# Antibody mutations against a BrnT family toxin

The target is a bacterial BrnT family toxin: MRVDELIWDDWNEQHIAEHNVTPDEVEEACQTKPIQARRTRDDKYAVFGTTDSGRYLTVILSSRGRNSYYVVTARDMDVRERATYRKAGK

The starting antibody Fv, numbered sequentially along each chain, is: VH: QVQLQQSGAELVKPGASVKLSCTPSGFNVTSILLQWVKQRPEQGLEWIGRIFPVFGSIKYDPKFQGKATITADTSSNTAYLQLSSLTSEDTAVYYCASRVFDFEELKMSAYWGQGTTVTVSS VL: DIEMTQSPSSLGVSVGEKVTMSCKSSQNLYHDFRKIQLLAWYQQKPGQSPKLLIYWASNRESGVPDRFTGTGSGTDFTLTISSVKAEDLAVYYCQQHSGNHVTFGAGTKLELK

In silico complex, binder last:
């Protein structure tokens, strides 16, 4: 999975603010290489990444084509997600 | 419920600057997206721009670049619109407004201040 | 920039008449992920602030009477008042709020004949 662009609007910026997540933190988490992601049941992608400050985020993306993604939501990883993420990072 | 209280009417001379205020009640200014709208006498609504203070995110309509400056002050819980180099074209009512999305109920609400009249007189 | 075109600019009516007014956008206002049209209608009476009537093209705001109906999608939108009352005499503005920018139409003024 390759993320070249994240698409922002007033809706999704306000939505992630309810989880105390900034757009910059989402951008940082999605720039972690190699990208850890999985497809969800709703044809979305869950991206797992770390911010520059060390925060563990789960970012839900919807493809808009050409490796551009609309940010659906973002939040802190839950306990299971963190465990899986750390194991994959070795 | 959000209510937006705006500052009082202004009578100013050409070339001066003016700073208008908008104070939400029931919400912290940092937690809302706050917009400014201009309406000249017997004219339509013109969007000036908006601020989302939690991120420090500000957007202007290109038409108001260099004319308007939007800020917010968390210590006074107030958003501001500053207009510079005033001319007769700036004579208008200025509204602050907020769009609020309810992400659980999938609804939108809109709240408007009462408006501030600015009169630029020669 | 998205341009919003409203027509007619003014409309003379009698109480009880059905009225229809148009709003056209230079760009598609459909948010395909959320399945909504990013268009609102506002009512402004003389000396008052605008009041939200319709959001997302067709959803009535709380307290808005059933005689107000919004329809349309993509670039073409309509506000209909099924039976005009005297209290409905106002200017009606459409508004797009796609992305981080907002554009108002020039308005349609509803007046008594």
């Amino acid at each position: 999975m390759r993320v070249d662009e994240l698409i922002w609007d007033d809706w999704n910026e306000q939505h992630i603010a309810e989880h105390n997540v900034t757009p910059d933190e989402v951008e940082e988490a999605c720039q972690t290489k190699p990208i850890q992601a999985r497809r969800t049941r709703d044809d979305k992608y869950a991206v797992f990444g770390t911010t520059d400050s060390g925060r563990y985020l789960t970012v839900i993306l919807s493809s808009r084509g050409r490796n551009s993604y609309y940010v659906v939501t973002a939040r802190d990883m839950d306990v299971r997600e963190r465990a899986t993420y750390r194991k994959a990072g070795k | 419920q959000v209510q937006l209280q705006q500052s009082g009417a202004e009578l100013v001379k050409p070339g001066a600057s003016v700073k208008l205020s908008c104070t939400p009640s029931g919400f912290n200014v940092t937690s809302i997206l706050l917009q400014w709208v201009k309406q000249r006498p017997e004219q339509g609504l013109e969007w000036i721009g908006r601020i989302f203070p939690v991120f420090g995110s500000i957007k202007y309509d290109p038409k108001f670049q260099g004319k308007a400056t939007i800020t917010a002050d968390t210590s006074s819980n107030t958003a501001y619109l500053q207009l510079s180099s005033l001319t007769s074209e700036d004579t208008a009512v200025y509204y602050c407004a907020s769009r609020v999305f309810d992400f659980e109920e999938l609804k939108m609400s809109a709240y408007w201040g009462q408006g501030t009249t600015v009169t630029v007189s020669s | 920039d998205i341009e919003m075109t409203q027509s007619p600019s003014s409309l003379g009516v009698s109480v009880g008449e059905k009225v229809t007014m148009s709003c056209k956008s230079s760009q598609n206002l459909y948010h395909d992920f959320r399945k909504i049209q990013l268009l609102a209608w506002y009512q402004q009476k003389p000396g008052q602030s605008p009041k939200l009537l319709i959001y997302w093209a067709s959803n009535r705001e709380s307290g808005v009477p059933d005689r107000f109906t919004g329809t349309g999608s993509g670039t073409d939108f309509t506000l209909t008042i099924s039976s005009v009352k005297a209290e409905d005499l106002a200017v009606y503005y459409c508004q797009q709020h796609s992305g981080n920018h907002v554009t108002f139409g020039a308005g349609t003024k509803l007046e008594l004949k």

All structures and effects on binding described here are computed predictions, not measurements.

## Phenylalanines in the binding loops

Q: What does heavy-chain Phe101Ile/Phe103Ile, in CDR-H3, do to the starting antibody?

A: Predicted affinity is lower. Two aromatic rings become smaller, branched side chains, but neither antibody is placed reliably on the target, so contacts cannot explain the drop. The starting antibody remains the current lead.

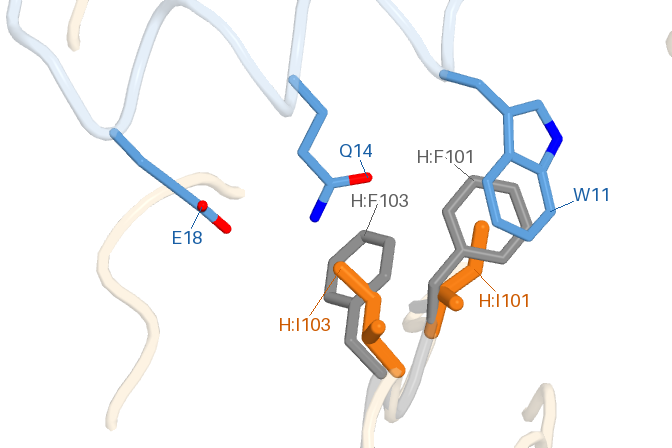
Heavy-chain Phe101Ile/Phe103Ile near target Trp11, Gln14 and Glu18, with the old binder laid onto the new pose, old side chains gray, new ones orange and target residues blue. These views use one predicted model apiece and draw its polar contacts as dashes; a bond that most other predictions lack is treated as absent in the text.

Q: How does light-chain Phe33Tyr/Gly99Glu fare?

A: Computed binding goes down, and the pair is dropped. It adds a hydroxyl to CDR-L1 and a negative charge to CDR-L3. With the binding position still uncertain, neither can be tied to a contact.

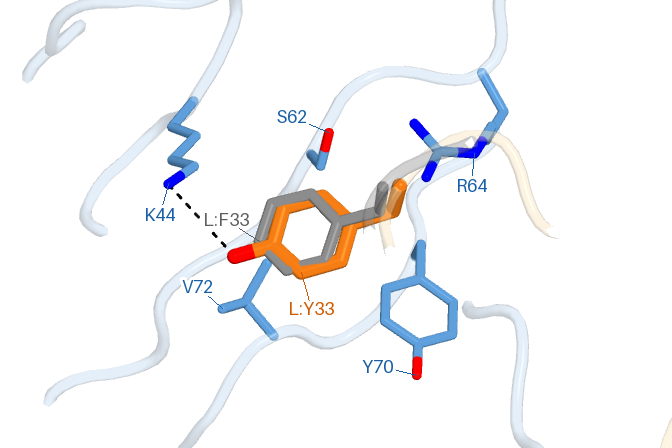
Light-chain Phe33Tyr with target Ser62, Arg64, Tyr70 and Val72.

Q: What follows from heavy-chain Phe55Tyr with light-chain Asn100Ser?

A: Predicted affinity is about the same, so the current lead stays. The CDR-H2 ring gains a hydroxyl and a polar CDR-L3 side chain shortens, but no dependable interface emerges.

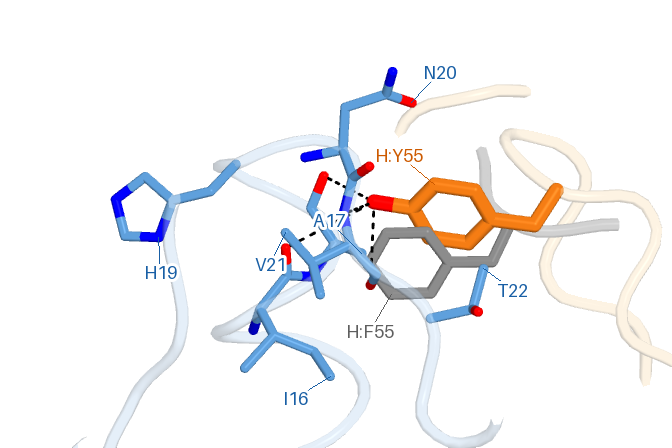
Heavy-chain Phe55Tyr near target Ile16, Ala17, Val21 and Thr22, with the old binder laid onto the new pose.

Q: What about heavy-chain Phe55Leu/Phe103Val?

A: Computed binding hardly moves, and neither mutation is kept. Both trade rings for aliphatic groups. Because the pose is unresolved, this says little about whether the rings matter in a docked antibody.

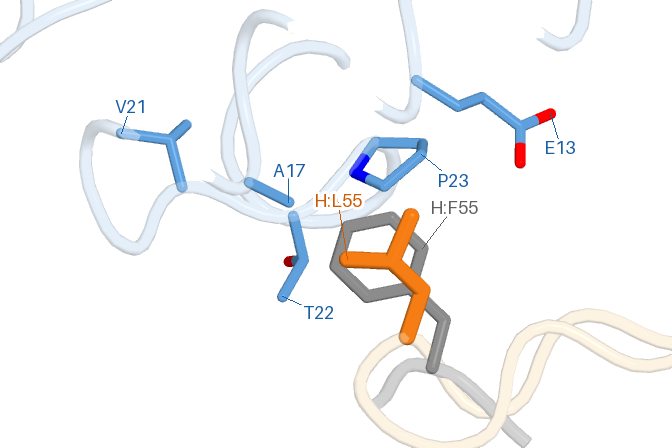
Heavy-chain Phe55Leu with target Glu13, Ala17, Val21 and Pro23.

Q: How does light-chain Asp32Asn/Phe33Tyr compare with the current lead?

A: It is expected to reduce affinity and is set aside. CDR-L1 loses a charge and gains a hydroxyl, again without a trustworthy pose. Both designs containing light-chain Tyr33 fall behind, though each carries a second mutation.

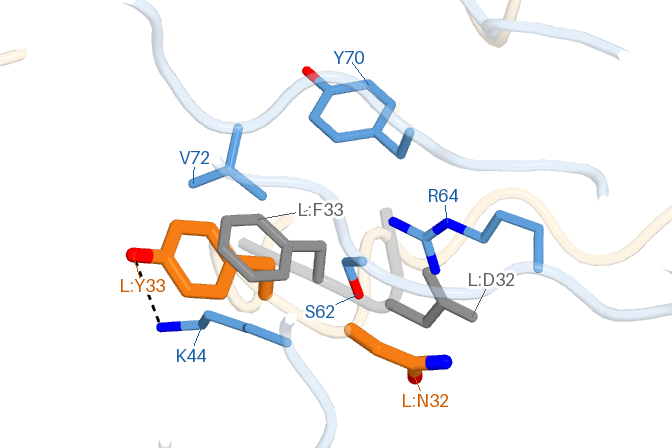
Light-chain Asp32Asn/Phe33Tyr with target Lys44, Ser62, Arg64 and Tyr70.

## CDR-L1 and the CDR3 loops

Q: What happens with heavy-chain Leu106Ile and light-chain Phe33Leu?

A: Computed binding goes up, and this design becomes the current lead. The antibody now takes a well-defined position, with light-chain Leu33 against Ser62 and Tyr70 on the target's strands. Heavy-chain Ile106, in CDR-H3, makes no consistent contact. Leucine may fit the strands more easily than a rigid ring, but an indirect effect of the heavy-chain mutation is also possible.

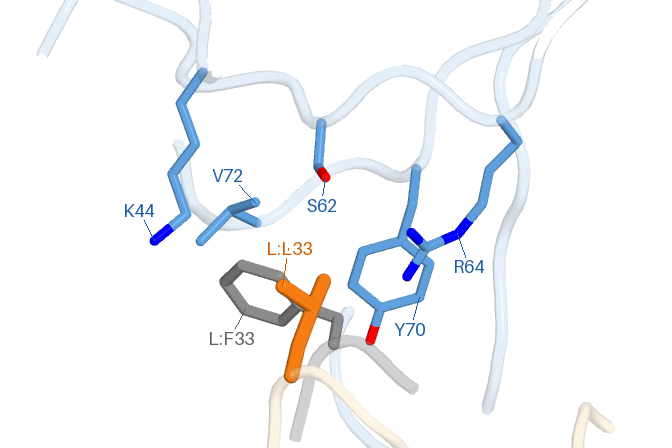
Light-chain Phe33Leu with target Ser62, Arg64, Tyr70 and Val72.

Q: What is the effect of heavy-chain Phe103Ile with light-chain Asp32Glu?

A: Predicted affinity is much lower, so the current lead stands. In that lead, heavy-chain Phe103 lies along the target helix at Trp11, Gln14, His15 and Glu18, while light-chain Asp32 forms a salt bridge with target Arg64. After the mutations, the pose becomes uncertain again. Isoleucine may cover too little of the helix, or the longer glutamate may misplace its charge.

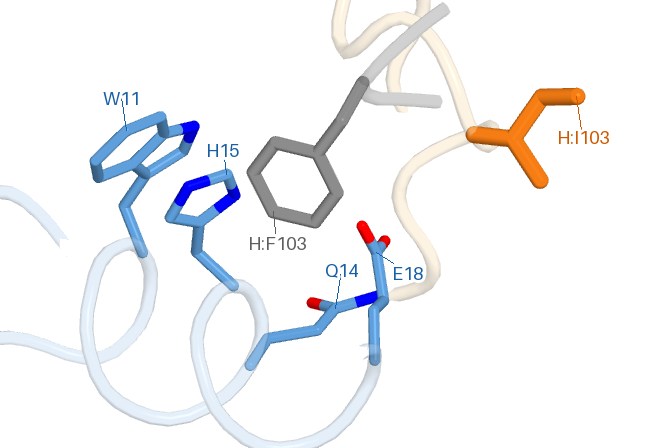
Heavy-chain Phe103Ile with target Trp11, Gln14, His15 and Glu18.

Q: Where does light-chain Asp32Ile/Asn100Ser leave the antibody?

A: Computed binding goes down, and the pair is discarded. Light-chain Ile32 cannot form the salt bridge and only grazes target Arg64. Light-chain Asn100 rests against target Asp9 and hydrogen-bonds to Asp10, whereas the shorter serine just brushes that area. Light-chain His31 also loses its hydrogen bond to target Tyr70. These polar losses together plausibly explain the decline.

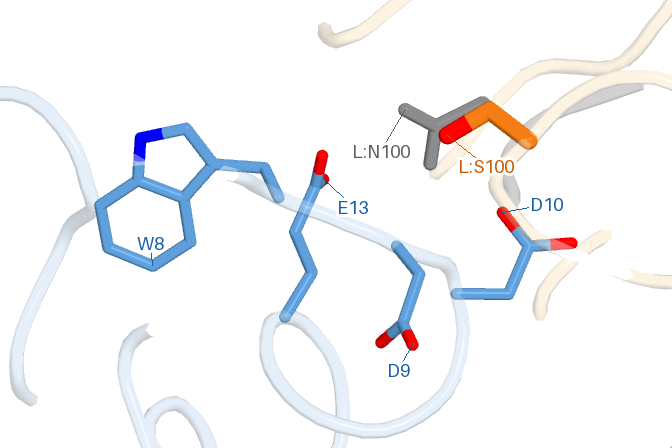
Light-chain Asn100Ser with target Trp8, Asp9, Asp10 and Glu13.

Q: What does light-chain Arg34Phe/Leu38Thr, in CDR-L1, do?

A: It is expected to enhance affinity, and both mutations carry forward. Light-chain Phe34 keeps the arginine's contact with target Trp11 and adds His15. Light-chain Thr38 also reaches Trp11, where leucine had no stable contact. Elsewhere in the light chain, His31 meets target Trp11, His97 gains a backbone hydrogen bond with it, and Leu33 reaches target Val72. Closer enclosure of the tryptophan's broad ring probably helps.

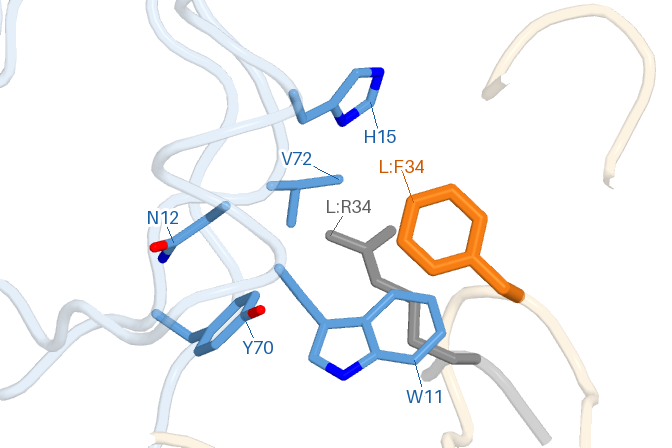
Light-chain Arg34Phe with target Trp11, His15, Tyr70 and Val72.

## Around the target's helix

Q: How does heavy-chain Phe52Trp/Val100Arg perform?

A: Predicted affinity is lower, and the current lead is unchanged. In CDR-H2, Trp52 retains the phenylalanine's contacts with target Glu13 and Gln14 but loses Ala17. Heavy-chain Arg100 merely skims target Gln14, with valine having made no regular contact. Heavy-chain Phe101 gains a backbone hydrogen bond with Gln14, but heavy-chain Leu33 leaves that residue and heavy-chain Phe55 leaves target Ile16 and Val21. The added bulk may unseat the loops.

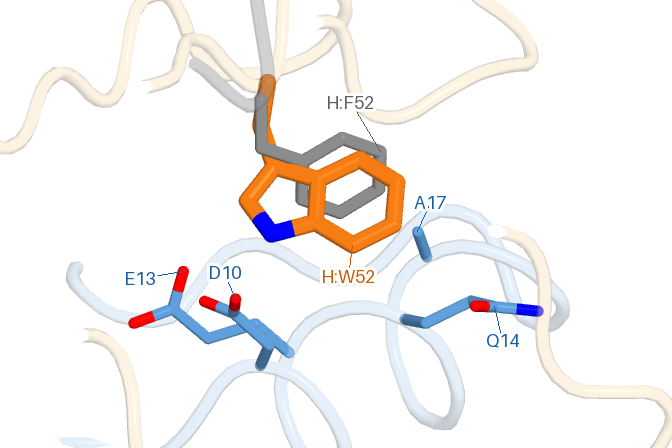
Heavy-chain Phe52Trp with target Glu13, Gln14 and Ala17.

Q: What comes of heavy-chain Phe103Lys with light-chain His31Phe?

A: This design is expected to reduce affinity and is not kept. Of the helix residues that heavy-chain Phe103 covers, lysine holds only target His15. Light-chain Phe31 keeps the contact with target Trp11 and adds Tyr70. That gain apparently cannot offset the lost coverage, though neither mutation is tested alone.

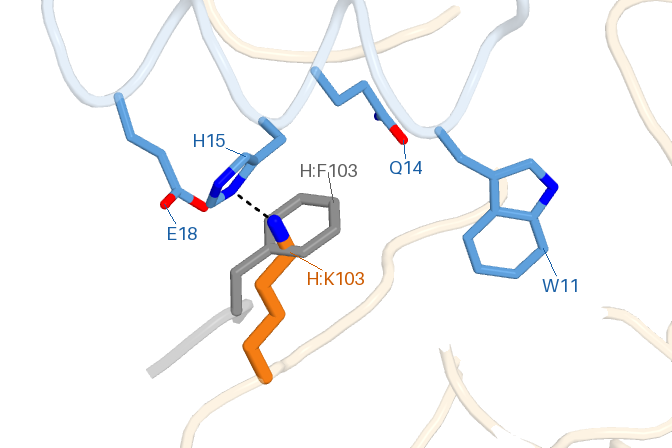
Heavy-chain Phe103Lys with target Trp11, Gln14, His15 and Glu18.

Q: What does heavy-chain Asp102Asn do by itself?

A: Computed binding is essentially unchanged, so aspartate stays. This CDR-H3 residue only brushes target Glu18, and asparagine makes no lasting contact. Removing a negative charge near a glutamate might seem useful, but the two are probably too loosely associated for it to matter.

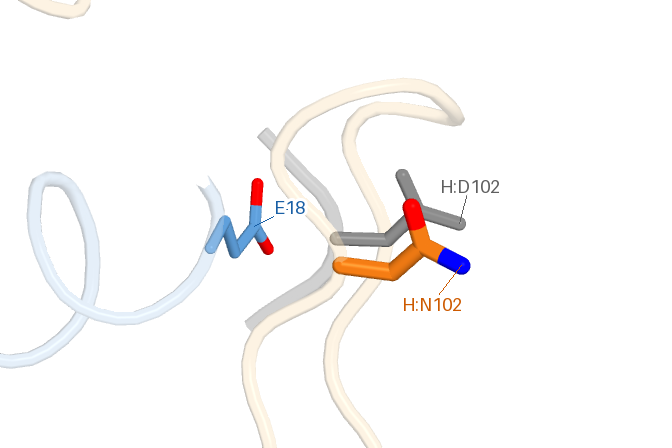
Heavy-chain Asp102Asn with target Glu18.

Q: And heavy-chain Ser57Thr, in CDR-H2?

A: Predicted affinity is higher, making this the current lead. Threonine preserves serine's hydrogen bond to target Glu13 and also nestles against that residue, probably through its extra methyl group. The gain comes even though heavy-chain Asp102 now sits close to the like charge of target Glu18.

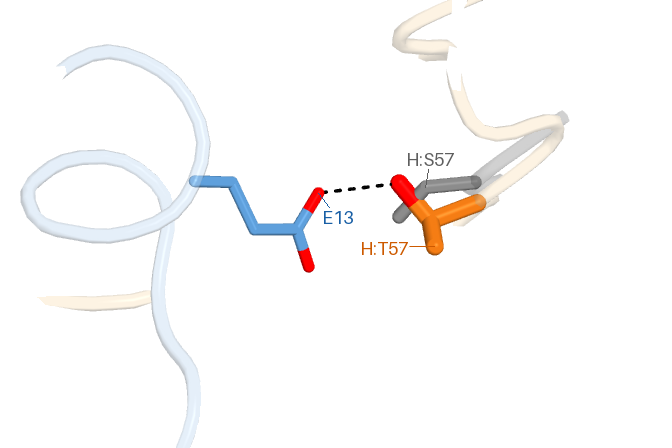
Heavy-chain Ser57Thr with target Glu13.

Q: How does heavy-chain Phe55Arg with light-chain Gly99Val turn out?

A: Computed binding goes down sharply, and both are rejected. Heavy-chain Phe55 covers target Glu13, Ile16, Ala17, Val21, Thr22 and Pro23. Arginine keeps only Glu13 and Pro23, while adding a salt bridge to target Asp24. Heavy-chain Leu33, Phe52 and Thr57 also lose helix contacts, although heavy-chain Arg99 gains a backbone hydrogen bond with target Gln14.

Light-chain Gly99 lightly touches target Asp9, Asp10 and Trp11, and valine grazes only Asp10. The new bonds seem poor compensation for uncovering a largely nonpolar patch, and valine may also distort CDR-L3.

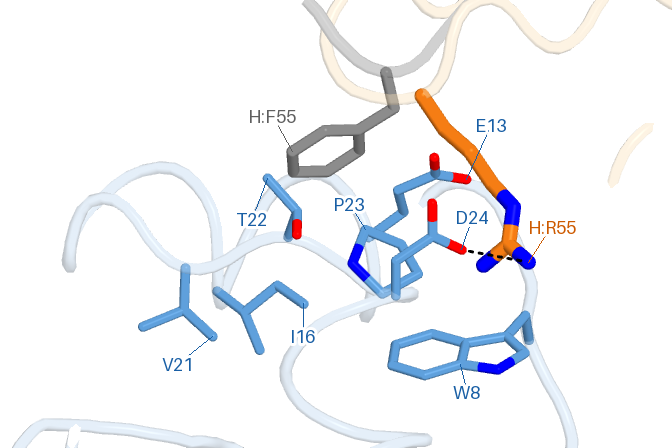
Heavy-chain Phe55Arg with target Glu13, Ile16, Val21, Pro23 and Asp24.

## The light-chain loops and CDR-H3

Q: What results from heavy-chain Phe101Ile with light-chain Leu33Asp?

A: The pair is expected to enhance affinity and joins the current lead. Heavy-chain Ile101 keeps the contact with target Trp11 but gives up Gln14. Light-chain Asp33 stays against target Tyr70 and Val72, hydrogen-bonds to Ser62, and takes over the Arg64 salt bridge from light-chain Asp32. Light-chain His31 gains a hydrogen bond to target Asp9, and light-chain Phe34 reaches target Tyr70.

A short acidic side chain appears well matched to the target's neighboring serine and arginine. Phe101Ile also appears in the first design, which loses ground, so its own effect is unclear.

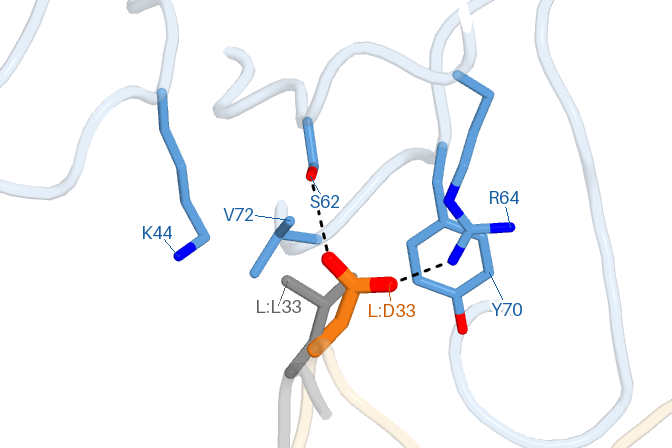
Light-chain Leu33Asp with target Ser62, Arg64, Tyr70 and Val72.

Q: What is the result of light-chain Thr38Ile/Asn100Arg?

A: Predicted affinity is far lower, and the current lead holds. Light-chain Ile38 touches target Trp11, as threonine does. Light-chain Arg100 stays against target Asp9 and forms a salt bridge with Glu13, but forfeits asparagine's hydrogen bonds to the backbone of Trp8 and Asp10.

Heavy-chain Phe55 and Thr57 lose their packing against target Glu13, and Phe55 also leaves Ile16. The long arginine may disturb CDR-H2's fit, which a new backbone hydrogen bond between heavy-chain Arg99 and target Gln14 does not appear to make up for.

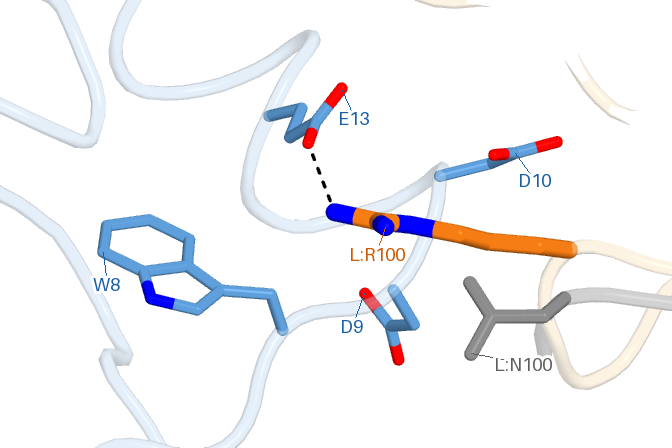
Light-chain Asn100Arg with target Trp8, Asp9, Asp10 and Glu13.

Q: How does heavy-chain Arg99Leu with light-chain Phe34Ile fare?

A: Computed binding goes up, and both are kept. In CDR-H3, Leu99 gives up arginine's salt bridge to target Asp10 and only skims Gln14, but heavy-chain Lys59 now pairs with Asp10. Light-chain Ile34 holds target Trp11 and Tyr70 while releasing His15.

Heavy-chain Met108 moves against target Trp11 as heavy-chain Phe103 and light-chain His31 withdraw from it. Light-chain Asp33 settles against target Ser62 and away from Val72. With so many contacts exchanged, no single one clearly explains the gain.

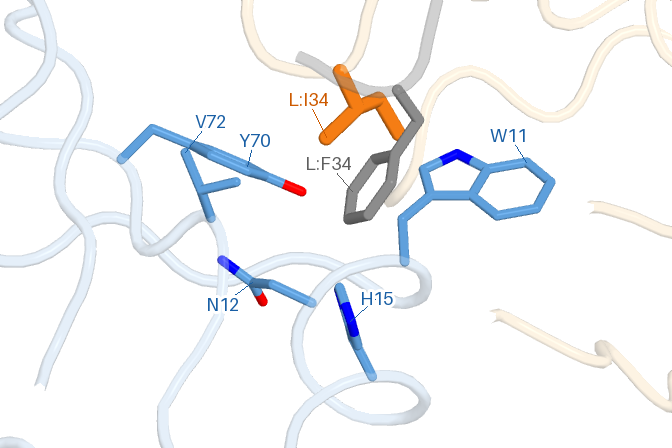
Light-chain Phe34Ile with target Trp11, His15 and Tyr70.

## What this target wants from a binder

The design just described is the best overall, with a confidently modelled interface and much higher predicted affinity than the start. It carries heavy-chain Ser57Thr/Arg99Leu/Phe101Ile/Leu106Ile and light-chain Phe33Asp/Arg34Ile/Leu38Thr.

Its sequence is: VH: QVQLQQSGAELVKPGASVKLSCTPSGFNVTSILLQWVKQRPEQGLEWIGRIFPVFGTIKYDPKFQGKATITADTSSNTAYLQLSSLTSEDTAVYYCASLVIDFEEIKMSAYWGQGTTVTVSS VL: DIEMTQSPSSLGVSVGEKVTMSCKSSQNLYHDDIKIQTLAWYQQKPGQSPKLLIYWASNRESGVPDRFTGTGSGTDFTLTISSVKAEDLAVYYCQQHSGNHVTFGAGTKLELK

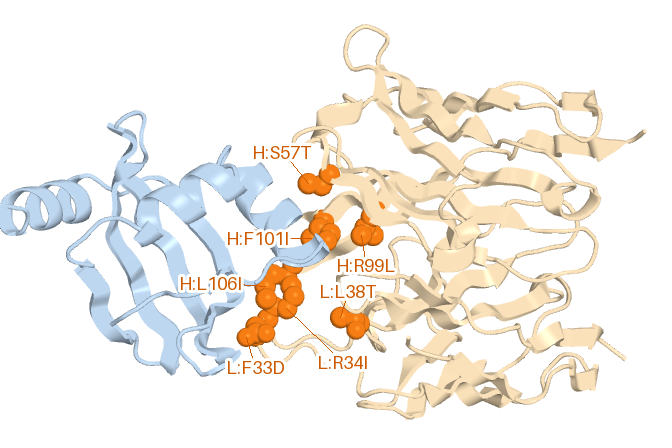
The whole final complex, with the target pale blue, the binder pale orange and side chains that differ from the start as orange spheres.

The predictions favor surrounding target Trp11 with uncharged, mostly hydrophobic side chains: heavy-chain Ile101 and Met108, and light-chain Ile34, Ile36 and Thr38. They also favor phenylalanines along the helix, with heavy-chain Phe52 over target Glu13, Gln14 and Ala17, Phe55 on the patch around Ile16 and Val21, and Phe103 against Gln14, His15 and Glu18.

The favored polar contacts are precisely placed. Heavy-chain Arg50 pairs with target Asp10 and Glu13, Lys59 with Asp10, and Thr57 offers Glu13 a hydroxyl. In the light chain, His31 hydrogen-bonds to target Asp9 and Tyr70, His97 and the Gly99 backbone bond to Asp10, and a short acid at position 33 engages Ser62 and Arg64.

The predictions argue against replacing those heavy-chain phenylalanines once the antibody is docked, enlarging light-chain Gly99, or exchanging light-chain Asp32 or Asn100, although all of this evidence comes from paired mutations. Above all, they disfavor adding a salt bridge at the cost of existing packing and hydrogen bonds.